Designing a minibinder against a DUF6318 family protein

The site on this DUF6318 family protein from Brachybacterium paraconglomeratum poses a problem of mixed chemistry. Its strands expose methionines and small residues that invite nonpolar packing, but acidic side chains and serine-rich loops lie close by. A binder must cover the nonpolar surface without stranding these polar groups away from water.

Target sequence, possibly one domain of the protein: MTTPPPSIDISGSSDGGGDDGAASDGGGDGASPNAAPAVPAPDPADYPGMDENTEEGAQQFTRYFFALMIWGYETGDSSIIEELYLDTCSVCEANVESMRKYDELGVAWTPVEVDDAVLETMESDSSEYQRMVHYEATVSEHDEPQLDGSEPVAMPSTHYKLQLGINWEDGAWVVGGAALEVDTAS

Starting binder, 89 residues: LSLSLGGIKLGEPKSEKELRFQVDLLIYIIKRNVKDEEIAEKVAELLKEIMEDPSMTEEELREKIKERGIDISNPMVREALLYVFEQSR

Predicted complex (target, then binder):
């Protein structure tokens, strides 16, 4: 049995040439009202210090940002994360486009838990970013929808690696660049 | 074209700012995985020089590698240098 790749976009390529050209069948409106219970948005209180211009604040913001990305796949709601990154971040844009596709089709992941594995500040001489953070997390097993309307696919527990380049601007963190990798090897 | 290196995946940069972010990540990978700290610093400096000089020729790159004693038998070092060279043109 082969494990299909996760839906999350790790490449940052948003050329529109991906396999997400699956037909939108416009499905009936009856599916959405009976969806799984609402998944609450990530709560900033669970990321203490993320609103401070410190090393720890940058790390907590990175956890929050990843949680918003996951929440986007659980709900199709990209409205919070859209406000947190610049158009220089093609990985951010690609994932938001995927979340919007999920919203359009009325599909979503089943809810997941995110467990931190690595959280560290990257030492960098960058002239572009005040902070760079390396984050790794495990996302629990779940079901992912298929954009062609086929039955959902059961996904095993999956390890993600995220690096962010961020700046403190006007009292808040802003993401200028991201890299994301999914470790599908056991 | 893309690069997978040291637990980081990089796709073709869409702007000069995105390339700068990628170079910063490659430096991070190099410093984390190359045990000789002096060599890691020299590789980091060379990565920046390549990005900043789009006219650098392959011959000039080879000369700079030799001058600094950088061992490109390490695939992580070799692939990082070549990636930035190709993307900076």
């Amino acid at each position: 049995m082969t494990t299909p790749p996760p839906s999350i976009d790790i490449s940052g390529s948003s050329d529109g040439g991906g396999d997400d050209g699956a037909a939108s069948d416009g499905g009936g409106d009856g599916a959405s009202p009976n969806a799984a219970p609402a998944v609450p948005a990530p709560d900033p209180a669970d990321y203490p210090g993320m609103d401070e211009n410190t090393e720890e604040g940058a790390q907590q913001f990175t956890r929050y940002f990843f949680a918003l990305m996951i929440w986007g796949y659980e709900t199709g709601d990209s409205s919070i994360i859209e406000e947190l990154y610049l158009d220089t971040c093609s990985v951010c844009e690609a994932n938001v486009e995927s979340m919007r596709k999920y919203d359009e089709l009325g599909v979503a992941w089943t809810p997941v838990e995110v467990d931190d594995a690595v959280l560290e500040t990257m030492e960098s001489d960058s002239s572009e970013y005040q902070r760079m953070v390396h984050y790794e997390a495990t996302v629990s097993e779940h079901d992912e929808p298929q954009l062609d309307g086929s039955e959902p696919v059961a996904m095993p527990s999956t390890h993600y690696k995220l690096q962010l380049g961020i700046n403190w601007e006007d009292g808040a963190w802003v993401v200028g660049g991201a890299a994301l990798e999914v470790d599908t090897a056991s | 074209l893309s690069l997978s290196l040291g637990g980081i995946k990089l796709g073709e940069p869409k702007s000069e700012k995105e390339l700068r972010f990628q170079v910063d990540l490659l430096i991070y990978i190099i410093k984390r995985n190359v045990k000789d700290e002096e060599i890691a610093e020299k590789v980091a400096e060379l990565l920046k020089e390549i990005m900043e000089d789009p006219s650098m020729t392959e011959e000039e790159l080879r000369e700079k590698i030799k001058e600094r004693g950088i061992d490109i038998s390490n695939p992580m070092v070799r692939e990082a240098l070549l990636y930035v060279f190709e993307q900076s043109r």

All structures and binding effects described here are computed, and none is measured. The starting binder lays its first helix across the site, with F21 against target Y129, M132, L164, G165, G177 and A178, while its second strand runs beside target E181. Each round mutates the working design, the best so far, and is compared with it.

Round 1. L10H and R20L are made together. Binder L10, in the second strand, only grazes target A179, while R20, in the first helix, forms a salt bridge with target E128. Predicted binding deteriorates versus the working design. The binder shifts, H10 finds no steady partner, and L20 rests against E128 but cannot pair with its charge. Losing that pairing is a plausible cost, although the histidine may share responsibility.

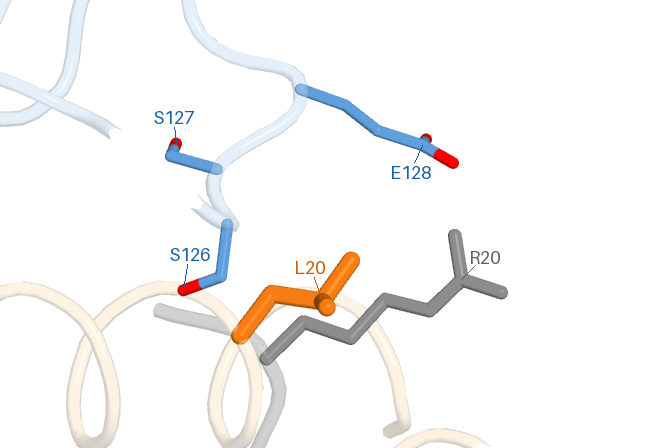
R20L near target S126, S127 and E128, with the old side chain gray, the new one orange and target residues blue. Throughout, dashed lines are the polar contacts of just the one model drawn; some don't hold up in repeat predictions, and the text doesn't count them.

Round 2. G7S alters a binder loop that brushes target K161, Q163 and E181, and K48W replaces a second-helix lysine paired with target D125. With both installed, the binder is expected to prove inferior. S7 hydrogen-bonds to E181 and W48 lies against target S126, but the salt bridges to D125 and E128 disappear, and binder L25 leaves target M122 and M132. The new contacts apparently do not repay these losses.

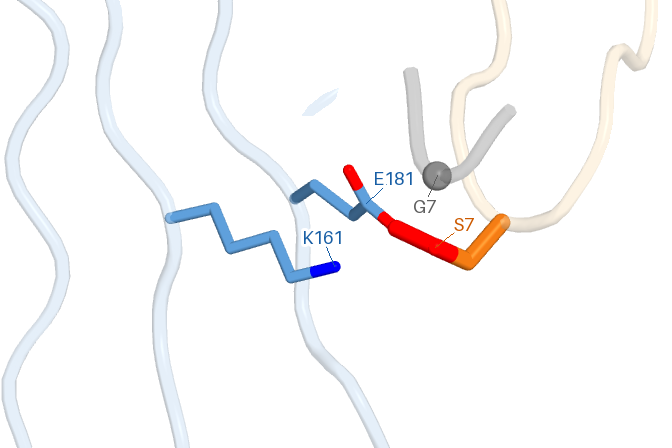
G7S near target K161 and E181, with the old binder laid onto the new pose.

Round 3. K17N shortens and neutralizes a first-helix residue that rests against target T88. The mutation is classed as affinity-reducing in the prediction. N17 still touches T88, but binder R20 loses its salt bridge to target E128. A long, positive side chain may suit this acidic neighborhood better than a short amide, and asparagine is also a poorer helix former.

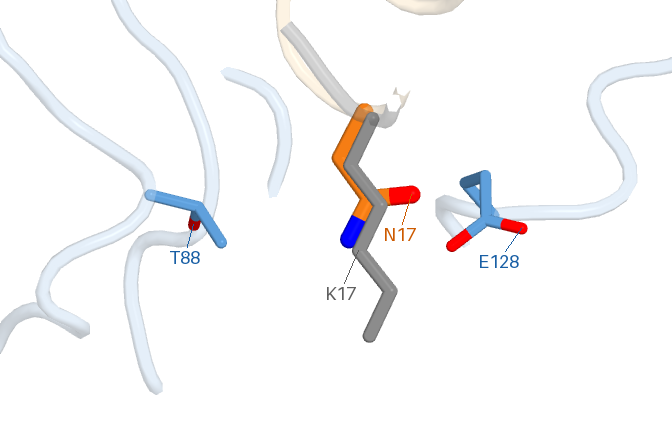
K17N near target T88 and E128.

Round 4. K17L puts a nonpolar side chain in place of the same lysine beside target T88. The modelled complex is far less stable, and no reliable binding arrangement emerges. Leucine favors helices, so helix propensity alone cannot explain both substitutions. Their shared loss of charge and reach is a likelier cause.

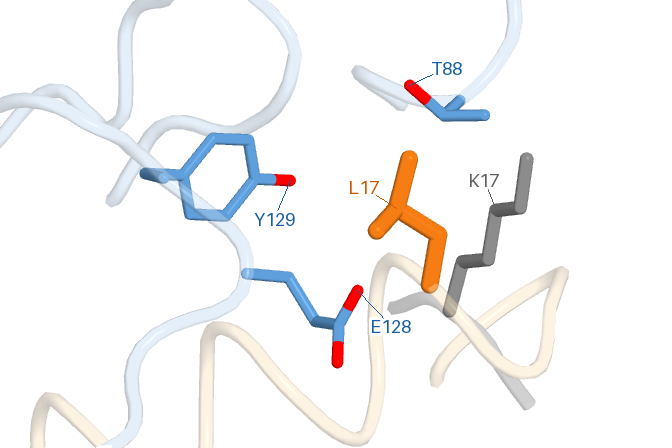
K17L near target T88, E128 and Y129.

Round 5. L25V trims a first-helix residue that contacts target M122, M132 and Q163. Per the model, this probably leaves recognition of the target intact. V25 retains only Q163, while binder F21 extends its contacts to target Q163 and A179, perhaps compensating. The smaller residue is tolerated, but the working design keeps leucine.

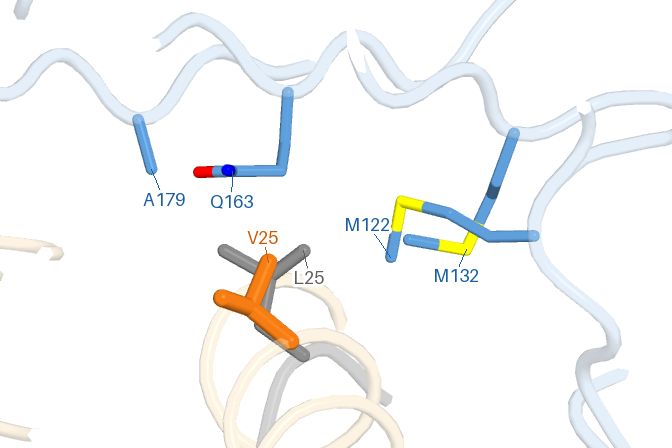
L25V near target M122, M132, Q163 and A179.

Round 6. K14R changes a binder loop residue lying against target S90. Y28M replaces a first-helix tyrosine that hydrogen-bonds to target E120 and packs against M122 and H134. Computed binding falls below that of the working design. R14 has no lasting contact, M28 keeps only M122, and the salt bridge from binder R20 is lost. A flexible chain may cover this patch less well than a ring, though neither mutation is tested alone.

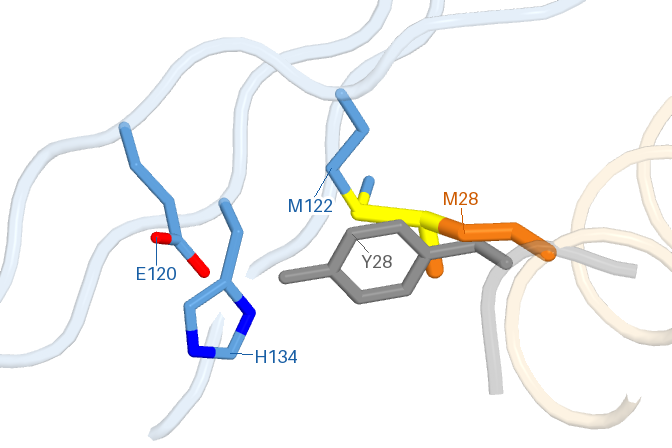
Y28M near target E120, M122 and H134.

Round 7. K17E reverses the binder's charge beside target T88, and L25M lengthens the residue facing target M122, M132 and Q163. This pair is predicted to give a far inferior binder. The model cannot place it with confidence. Repulsion between E17 and nearby target E128 is conceivable, but this round cannot separate it from the methionine's effect.

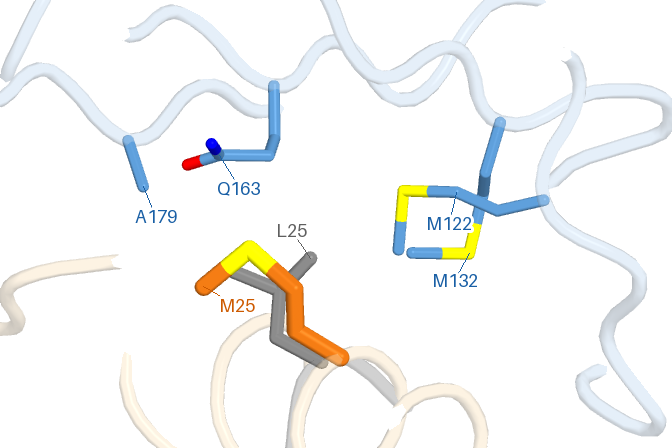
L25M near target M122, M132, Q163 and A179.

Round 8. S4N changes a residue in the binder's first strand that scarcely reaches target E181. Its computed classification is affinity-neutral. N4 remains just as marginal, so exchanging one small polar group for another seems to matter little here. The working design keeps serine.

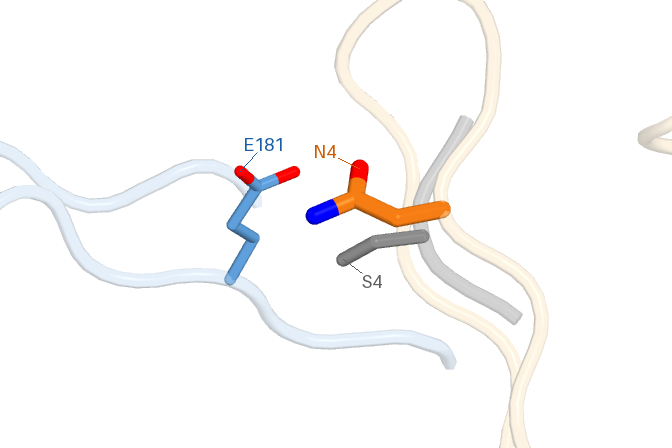
S4N near target E181.

Round 9. G7P stiffens the binder loop skirting target K161, Q163 and E181, while K14S shortens the lysine resting on target S90. Following these mutations, the complex is predicted to be less stable. P7 packs against K161, S14 hardly reaches target T88 or S90, and binder L25 loses target M132. Both replacements of G7 accompany poorer results, so the loop may need glycine's backbone freedom. However, each comes with a second mutation, as do both replacements of K14.

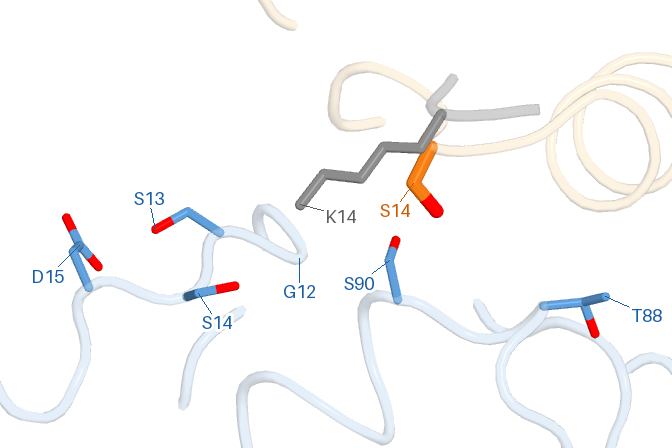
Binder mutation K14S near target G12, S13, S14, D15, T88 and S90.

Round 10. I8M replaces a second-strand residue that packs against target Q163 and makes a backbone hydrogen bond to E181. E18L removes a first-helix glutamate that hydrogen-bonds to target S90. Per the model, the pair probably impairs recognition severely, and no dependable complex is found. Leucine cannot accept the serine's hydrogen bond, and methionine favors strands less than isoleucine does. Either could contribute.

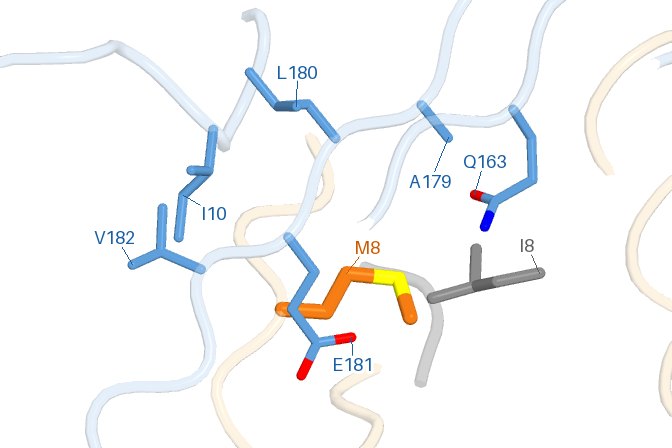
I8M near target I10, Q163, A179, L180, E181 and V182, with the variant laid onto the earlier design's pose.

Round 11. L25M is now made alone, at the binder leucine touching target M122, M132 and Q163. Predicted binding deteriorates sharply, again without a trustworthy placement. This mutation could therefore account for round 7, which says little about K17E. Since valine is tolerated, the position seems to accept compact, branched side chains but not a longer, flexible one.

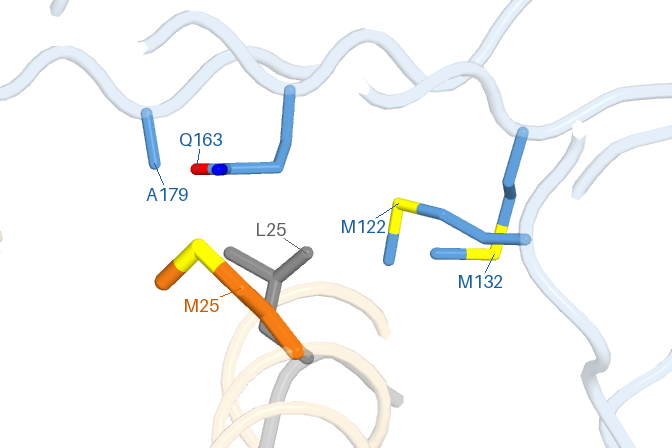
L25M near target M122, M132, Q163 and A179.

Round 12. Y28W enlarges the binder ring that lies against target M122 and H134 and hydrogen-bonds to E120. With tryptophan installed, the binder is expected to prove far superior. W28 gives up the hydrogen bond but keeps both packing partners. Binder E18 gains a hydrogen bond to the backbone of target S90, and F21 reaches target Q163 and A179, although L25 loses M132. The broad indole probably covers the methionine and histidine more fully, consistent with the poorer result when methionine occupies position 28. Y28W is carried into the working design.

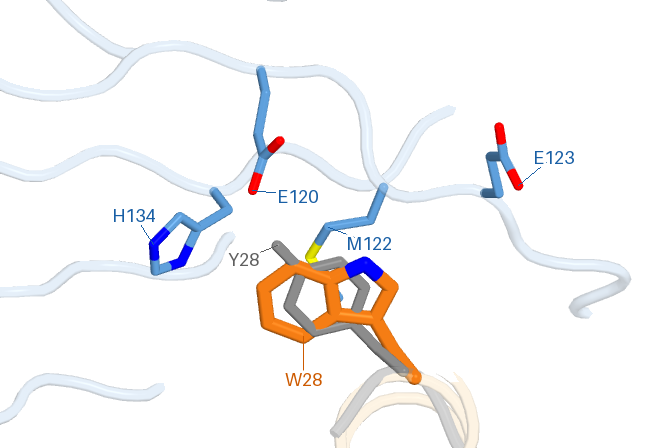
Y28W near target E120, M122, E123 and H134.

Round 13. K17N is tried in the W28 background, where the binder lysine still rests on target T88. The predicted classification is again affinity-reducing. N17 keeps the T88 contact, but this time binder E18 loses its bond to the backbone of target S90. In both backgrounds a neighboring polar interaction suffers, suggesting that lysine helps position this end of the helix.

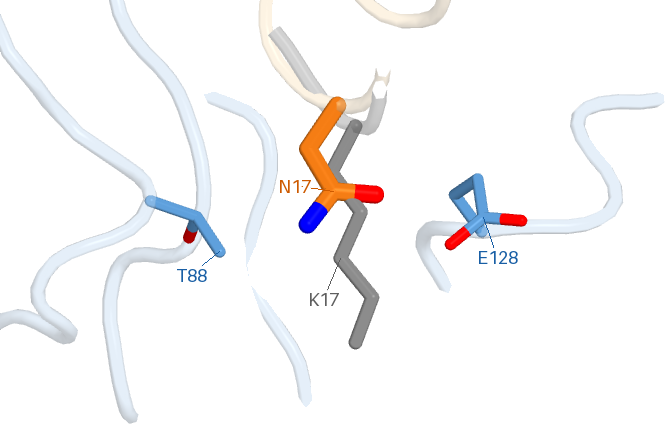
K17N near target T88 and E128.

Round 14. L10V shortens the binder residue grazing target A179, and E18K reverses the charge of the glutamate that now hydrogen-bonds to both the side chain and backbone of target S90. The computed complex is far less stable. The binder shifts, V10 has no steady contact, and K18 barely reaches target T88 and S90. Binder I8 also loses target Q163, and K9 loses a backbone hydrogen bond to target E181. Lysine, like leucine in round 10, cannot replace glutamate as a hydrogen-bond acceptor. This points to E18, although neither round isolates it.

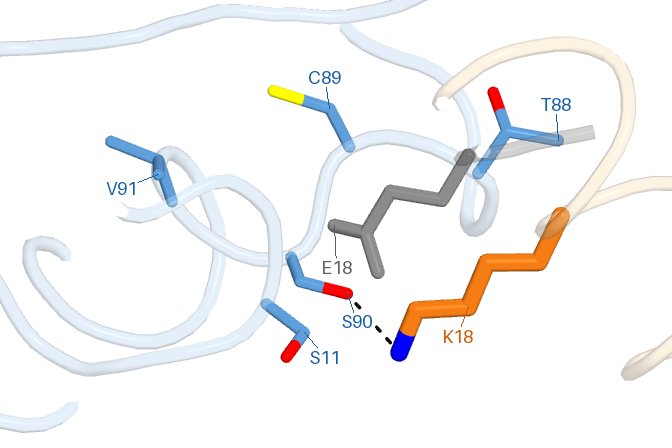
E18K near target S11, T88, C89, S90 and V91.

Round 15. K9R changes a second-strand residue that packs against target I10 and E181 and bonds to E181 through the backbone. I29V trims a first-helix residue with no steady target contact. Per the model, the pair probably enhances recognition. R9 keeps the packing but loses the backbone bond, and V29 stays off the target. Binder S4 now hydrogen-bonds to target E181, G7 makes a backbone hydrogen bond to Q163, and L25 regains M132. Meanwhile, binder F21 gives up Q163 and A179, and K48 loses its salt bridge to D125. A small repositioning may be responsible, but the contacts do not show which mutation matters. Both are carried forward.

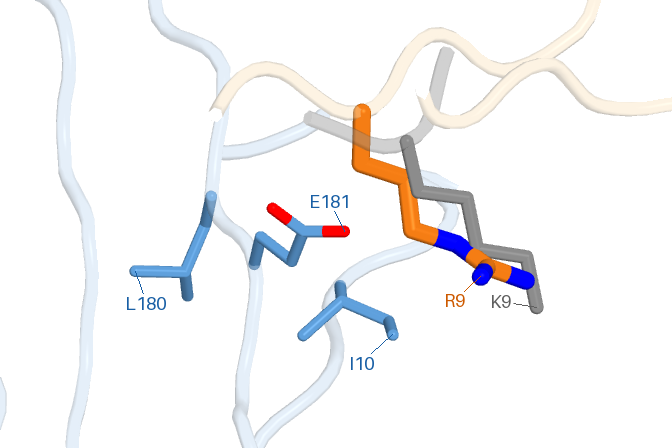
K9R near target I10, L180 and E181.

The best design overall carries K9R, Y28W and I29V. It is predicted to bind far better than the starting design, and its interface is modelled with confidence.

Final binder: LSLSLGGIRLGEPKSEKELRFQVDLLIWVIKRNVKDEEIAEKVAELLKEIMEDPSMTEEELREKIKERGIDISNPMVREALLYVFEQSR

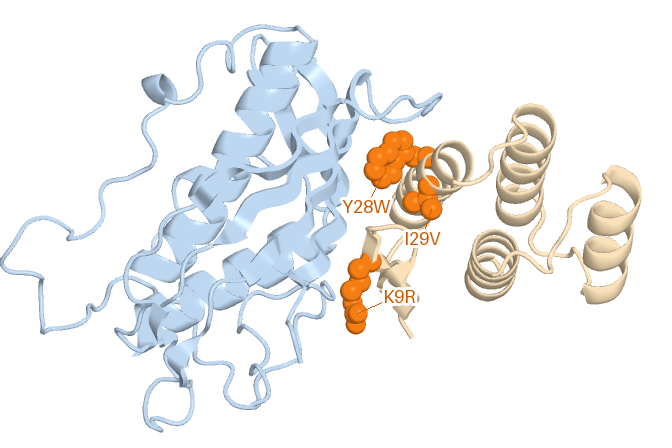
The final complex, with the target pale blue, the binder pale orange and side chains that differ from the start shown as orange spheres.

The predictions favor a binder whose first helix presents two aromatic rings: F21, never varied here, over the target surface around M132 and G177, and W28 over target M122 and H134. At position 28, broad coverage appears more valuable than a hydrogen bond to target E120. Between the rings, position 25 favors leucine or valine, and methionine should be avoided.

Around this core, the predictions favor long polar side chains. These are lysine at 17 beside target T88, rather than asparagine or leucine, and, less certainly, a hydrogen-bond acceptor at 18 for target S90 and arginine at 20 for target E128. Binder D24 and R32, also unvaried, pair with target S126 and E120. Along target Q163 and E181, the favored arrangement uses binder S4, G7, I8 and R9, with arginine supported only in combination with V29. Substitutions that trade these polar partnerships for nonpolar contact at the rim are best avoided.